Researcher: The target is ribosome-binding factor A from Bacillota.

Target sequence: MSIKQERLNQIIFKEVSEIIQFSLKDPNIGFVTITDVQVTNDYSYATIYVSFLGKQERNEAGIKALNHGKGFIRSELAKKLTIRKVPELLFKLDETLTKSRKIDAILQEIKKDDK

Starting minibinder: PSLAARLLRRAKRRLKRKLRRYMRANGYSRQLERAHVGFVDMLGDDDAERNYRHVREYERKFDRFAAQ

A model of the two together, with the target as the first chain:
Amino acid sequence: MSIKQERLNQIIFKEVSEIIQFSLKDPNIGFVTITDVQVTNDYSYATIYVSFLGKQERNEAGIKALNHGKGFIRSELAKKLTIRKVPELLFKLDETLTKSRKIDAILQEIKKDDK
Amino acid sequence: PSLAARLLRRAKRRLKRKLRRYMRANGYSRQLERAHVGFVDMLGDDDAERNYRHVREYERKFDRFAAQ
């Protein structure tokens, strides 16, 4: 991955985060953060991985809301970028950052009962 | 540092403390905690007045979310 590509990932991360939090006025999104940005080698597409706080059921509503608003988000991003090719945006859940600490705590309690 | 920068730092500390407390109490992973706190850290002194308003807006959104 080139330095130019990595710099673009960082810019998209910052700018899209701010657009989502402060420009996109959609209550259905919930409380969300971007965890990763991956731009294709030809800069045509950007996959934006997100995580939501709250109940797991909120994830589907939040992802739908983000992807419904991706045209607005891309338009706002284009105003901030000076490059000629602004990638198409796709929002996906970050499945690697799951809520698993409760299970770990339960397993710790079971081990304490061991003899 | 400017007044705006001092206010921003104070507001960021308060918001990050709230986020960490909430996320730890609700069993979120360390990596996810770092991601949410990291967004607050991106709101830097380079535009302290704007970022101070953003941190206050974000904290208000978080407080409303957490009260649910």

Modeller: Every structure and binding effect here is predicted by computation, not measured.

Researcher: The first trial is Y28N. What does the binder's Tyr28 touch?

Modeller: From its loop, it rests on target Leu53 and hydrogen-bonds to the backbone of target Gly54. With asparagine, predicted binding is weaker. Asn28 only grazes target Arg101, probably being too short to do either job.

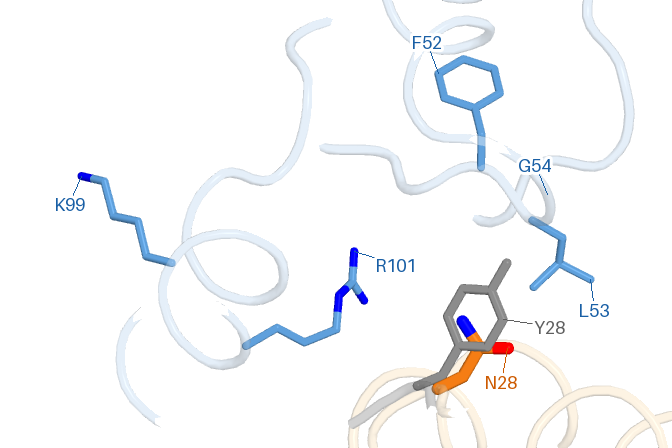
Y28N near target Leu53, Gly54 and Arg101, with the old side chain gray, the new one orange and target residues blue. Here and below, any dashes link polar atoms that lie close in one sampled model; the description keeps to bonds found in a majority of the models.

Researcher: What about Y58W? The binder's Tyr58, in helix 3, lies against target Gln21, Phe22 and Phe31.

Modeller: Predicted affinity decreases sharply. Tryptophan meets the same residues, but the binder shifts and its Phe39 leaves target Phe22. The larger ring seems to fit only by displacing the binder.

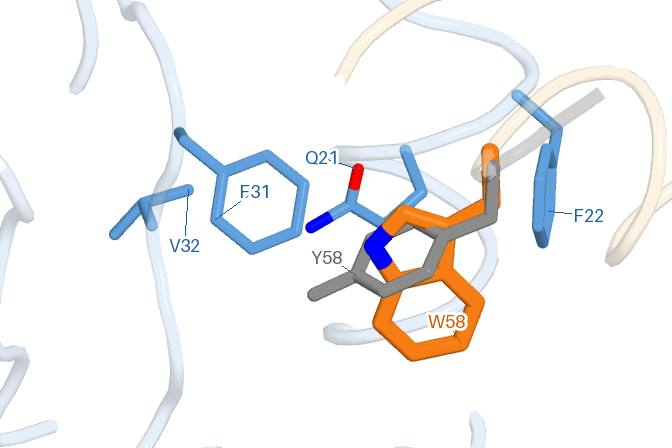
Y58W with target Gln21, Phe22 and Phe31.

Researcher: And G27Y, at a binder loop position with no steady target contact?

Modeller: Predicted binding is essentially unchanged. The tyrosine brushes target Arg101, Ala105, Gln108 and Lys112, apparently burying too little surface to matter.

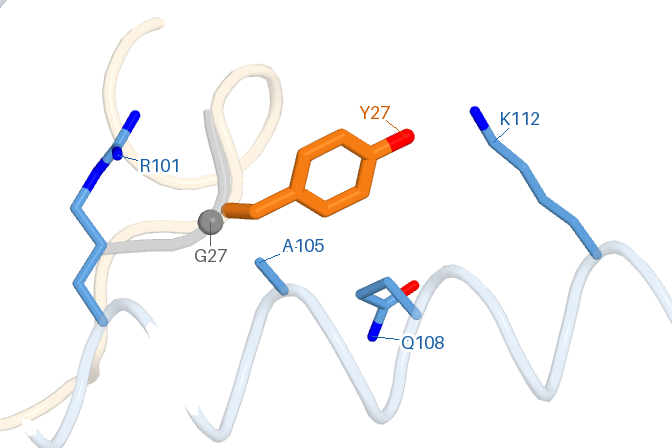
G27Y beside target Arg101, Ala105, Gln108 and Lys112.

Researcher: In binder helix 2, Ala35 just reaches target Thr33 and Thr35. What does A35I do?

Modeller: It is disfavored by the calculation. Isoleucine does press against both threonines, so the contacts don't explain the loss. A branched side chain may sit awkwardly in this helix.

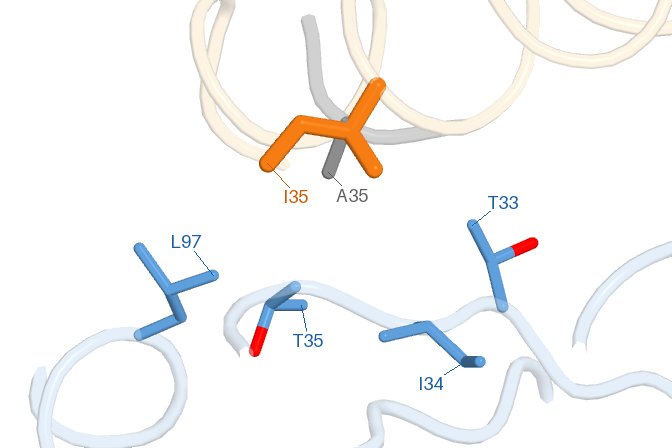
A35I facing target Thr33 and Thr35.

Researcher: Met23, in binder helix 1, leans on target Leu53. How does M23Q fare?

Modeller: It is predicted to weaken binding. Glutamine still reaches Leu53, but a polar amide is probably a poorer partner for leucine than methionine is.

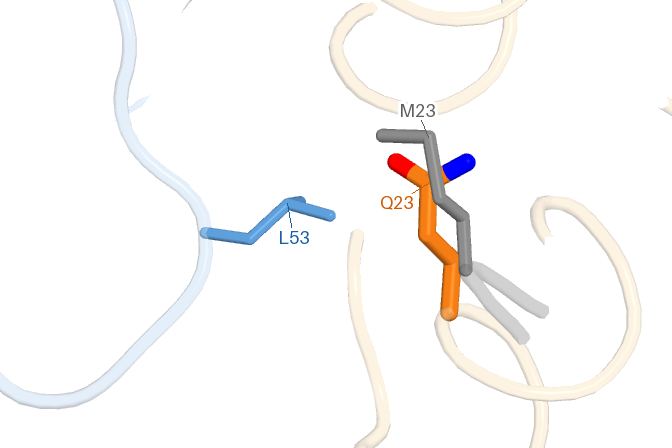
M23Q next to target Leu53.

Researcher: And M23W, replacing that same Leu53 partner?

Modeller: Predicted binding is much weaker. Tryptophan makes no lasting target contact. Together, these substitutions suggest that the site needs a side chain that is both nonpolar and slender.

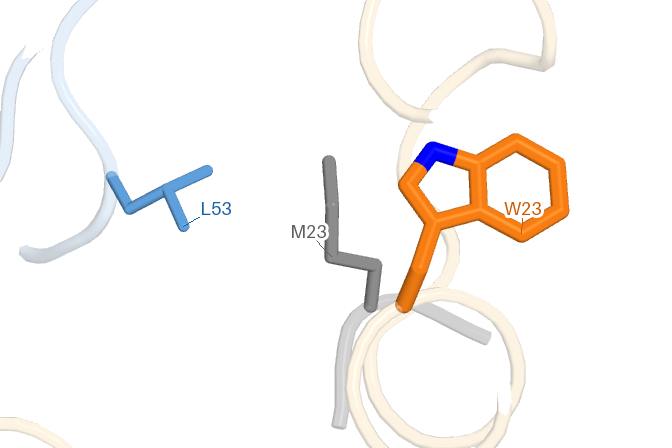
M23W and target Leu53.

Researcher: What happens with Y28D, at the binder tyrosine that meets target Leu53 and Gly54?

Modeller: Predicted affinity decreases. Aspartate holds no steady contact, and binder Lys61 loses a hydrogen bond to target Gln21. As with asparagine, a short polar group apparently cannot replace the ring and its hydroxyl.

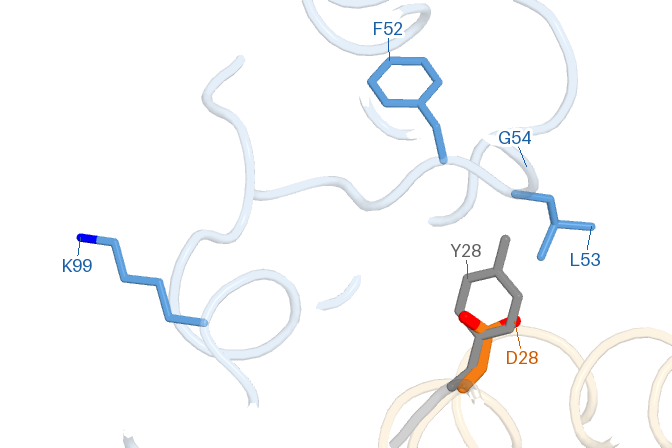
Y28D near target Leu53 and Gly54.

Researcher: Phe65, in binder helix 3, covers target Phe31, Leu53 and Gly54. What about F65I?

Modeller: The calculation disfavors it. The binder shifts, and isoleucine meets target Arg58 instead. Binder Phe39 and Tyr58 also lose target Phe22, so the ring may help seat the whole binder.

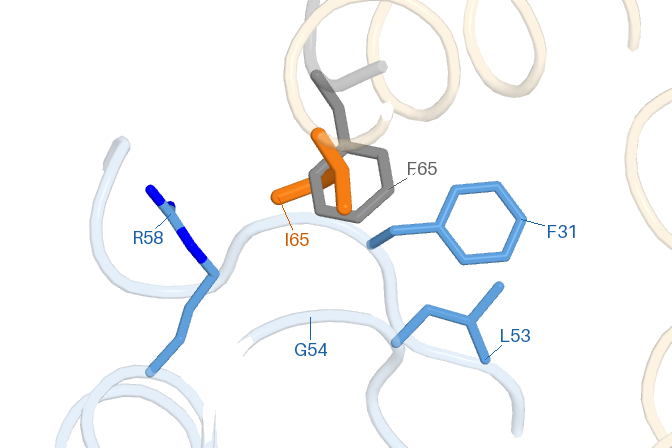
F65I with target Phe31, Leu53, Gly54 and Arg58.

Researcher: How about M42F? Met42, in binder helix 2, sits against target Phe13 and Lys14.

Modeller: This is predicted to weaken binding greatly. Phenylalanine keeps both partners, but the salt bridge from binder Arg50 to target Glu18 disappears, as does binder Phe39's contact with target Phe22. A rigid ring probably disturbs its surroundings where methionine can flex.

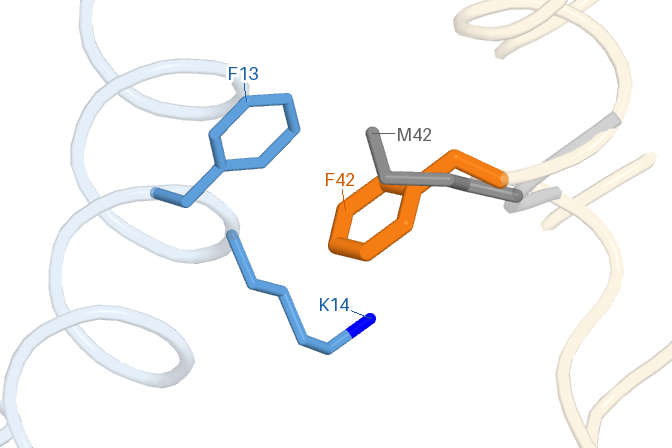
M42F by target Phe13 and Lys14, with the old binder laid onto the new pose.

Researcher: Ala5, in binder helix 1, has no steady contact with the target. What does A5R do?

Modeller: Predicted binding is stronger, and this design becomes the current lead. Arginine makes no steady contact either, so the interface offers no explanation. An effect on the binder's own helix or charge is possible.

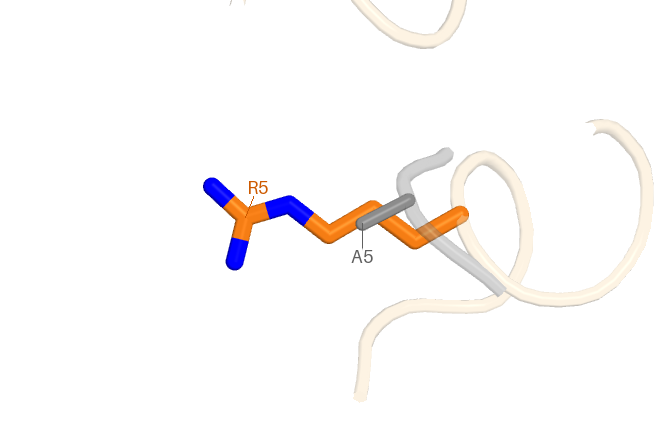
A5R, with no target residue close enough to be drawn.

Researcher: With Arg5 in place, what about F65L, at the binder ring over target Phe31, Leu53 and Gly54?

Modeller: Predicted affinity decreases steeply. Leucine retains Phe31 and Leu53 but misses Gly54. Since isoleucine also falls short, this patch seems to need a broad, flat ring, though the contacts don't explain why leucine costs so much.

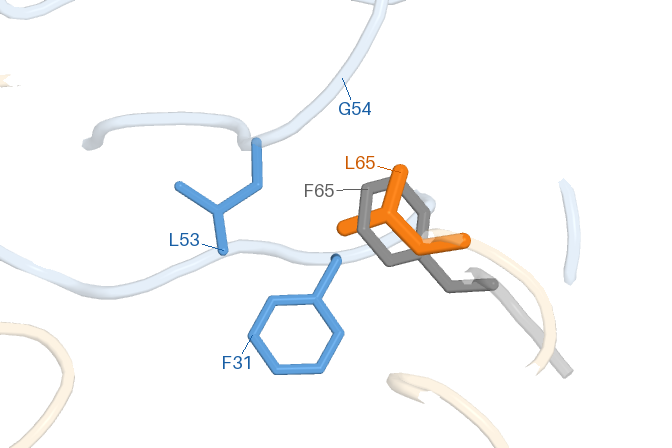
F65L over target Phe31, Leu53 and Gly54.

Researcher: And R34Q? Arg34, in binder helix 2, has no regular partner on the target.

Modeller: The calculation favors it, so Gln34 joins Arg5 in the current lead. Glutamine has no partner either, but the backbones of binder Gly27 and Tyr28 now hydrogen-bond to target Arg101, which also comes near binder Arg24. Removing a positive charge may let the loop settle against this basic region.

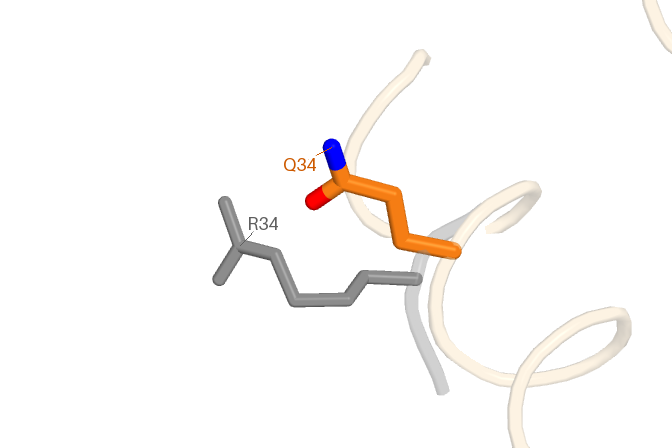
R34Q, with no target residue near enough to show.

Researcher: In the current lead, His36 of helix 2 contacts target Phe31, Val32, Thr33 and Leu53. What about H36F?

Modeller: Predicted affinity increases, and the substitution is carried forward. Phenylalanine keeps those partners and adds target Phe52, although binder Gln31 loses a hydrogen bond to the backbone of target Thr98. A nonpolar ring likely suits this largely hydrophobic surface better than histidine.

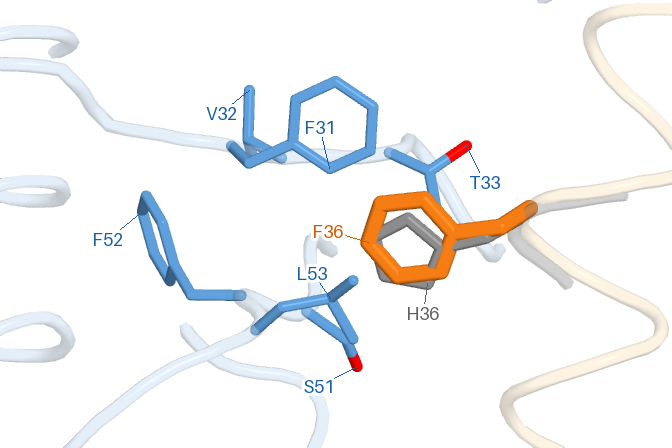
H36F among target Phe31, Val32, Thr33, Phe52 and Leu53.

Researcher: What if that ring, spanning target Phe31 to Thr33, Phe52 and Leu53, is changed by F36M?

Modeller: Predicted binding is weaker, so Phe36 stays. Methionine loses target Val32 and Phe52, and backbone hydrogen bonds from the binder's loop to target Lys99 and Arg101 go too. The site appears to reward a ring's shape as well as hydrophobicity.

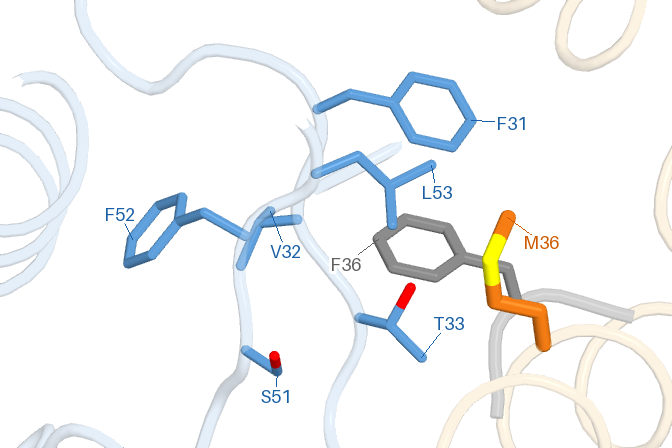
F36M with target Phe31, Val32, Thr33, Phe52 and Leu53.

Researcher: Arg24, in binder helix 1, only skims target Arg101. How does R24Q turn out?

Modeller: Predicted affinity holds about level, and the current lead stands. Gln24 hydrogen-bonds to Arg101 through its backbone while binder Tyr28 stops doing so, which may be an even trade. The neighboring positive charges seem to cost little.

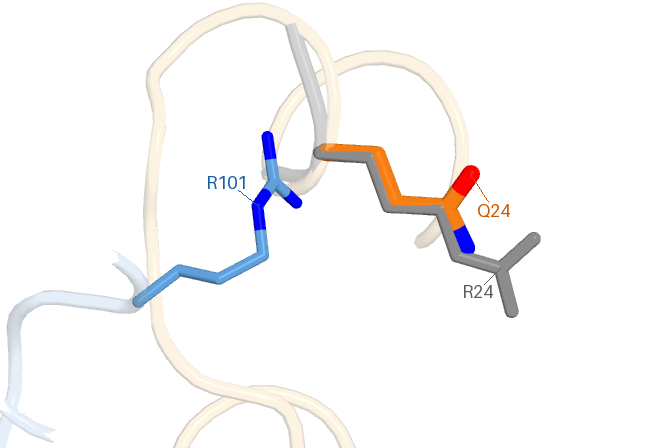
R24Q beside target Arg101.

Researcher: Ser29, in the binder's loop, touches target Lys99 and hydrogen-bonds to the backbones of target Thr98 and Lys99. What about S29P?

Modeller: The calculation is indifferent, and serine stays. Proline, which cannot donate hydrogen bonds, merely grazes target Leu97, and the loop's bonds to target Arg101 vanish. Those bonds may be worth little, or binder Leu32's added contact with target Ser51 may compensate.

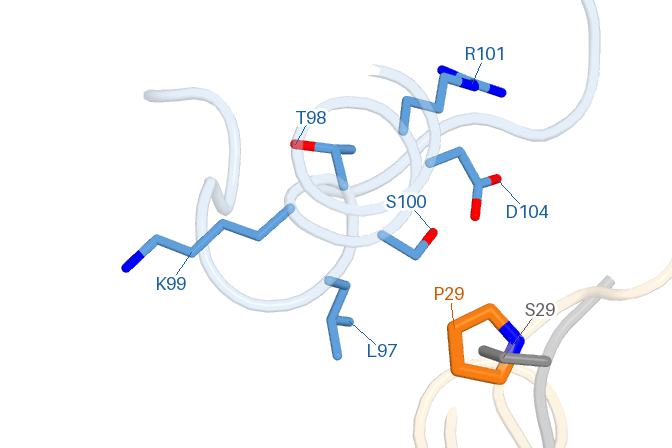
S29P near target Leu97, Thr98, Lys99 and Arg101.

Researcher: And Q31I, where Gln31 of binder helix 2 rests on target Leu97?

Modeller: Predicted binding is about the same, so the substitution is not kept. Isoleucine also lies on Leu97. The loop's backbone bonds to target Lys99 and Arg101 drop away as binder Tyr28 settles against Arg101, again suggesting an adaptable edge.

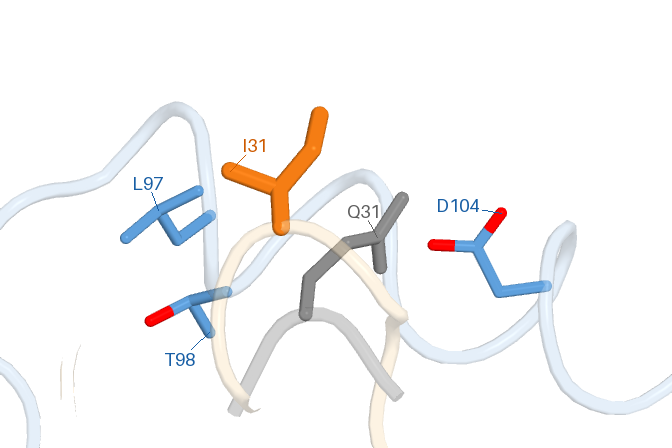
Q31I against target Leu97.

Researcher: Which design is best overall?

Modeller: The one carrying A5R+R34Q+H36F. Its predicted binding is far stronger than the starting design's, and its modelled interface is confident.

Final sequence: PSLARRLLRRAKRRLKRKLRRYMRANGYSRQLEQAFVGFVDMLGDDDAERNYRHVREYERKFDRFAAQ

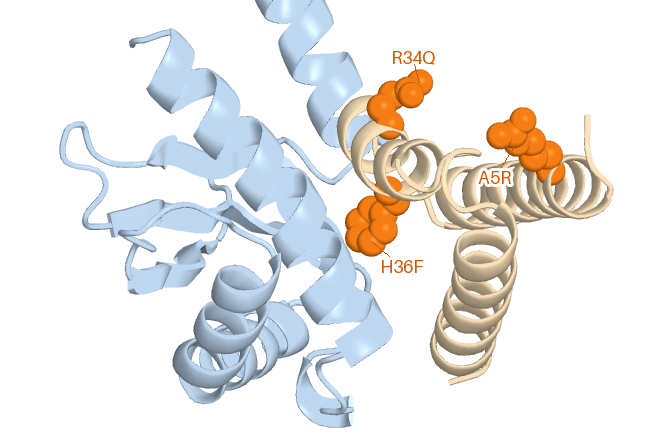
The final complex, with the target pale blue, the binder pale orange and the side chains that differ from the start as orange spheres.

Researcher: What does this target want from a binder?

Modeller: The predictions favor close-fitting cover for the hydrophobic surface around target Phe31 and Leu53. On the binder, that means phenylalanine at 36 and 65, flexible methionine at 23, and tyrosine at 28, whose reach extends to target Gly54.

Alongside, binder Tyr58 bridges target Phe31 and Phe22, and Met42 fits against target Phe13 and Lys14. Binder Phe39 on target Phe22, and salt bridges from binder Arg50 and Glu57 to target Glu18 and Lys25, are also part of the modelled interface, though no trial substitutes them. Away from the contact surface, the calculation prefers Arg5 and Gln34, for uncertain reasons.

It disfavors bulkier side chains at binder positions 23, 35, 42 and 58, polar replacements at 23 and 28, and giving up the rings at 36 and 65. The substitutions tried at 24, 27, 29 and 31, along the edge facing target Leu97 to Arg101, make little predicted difference.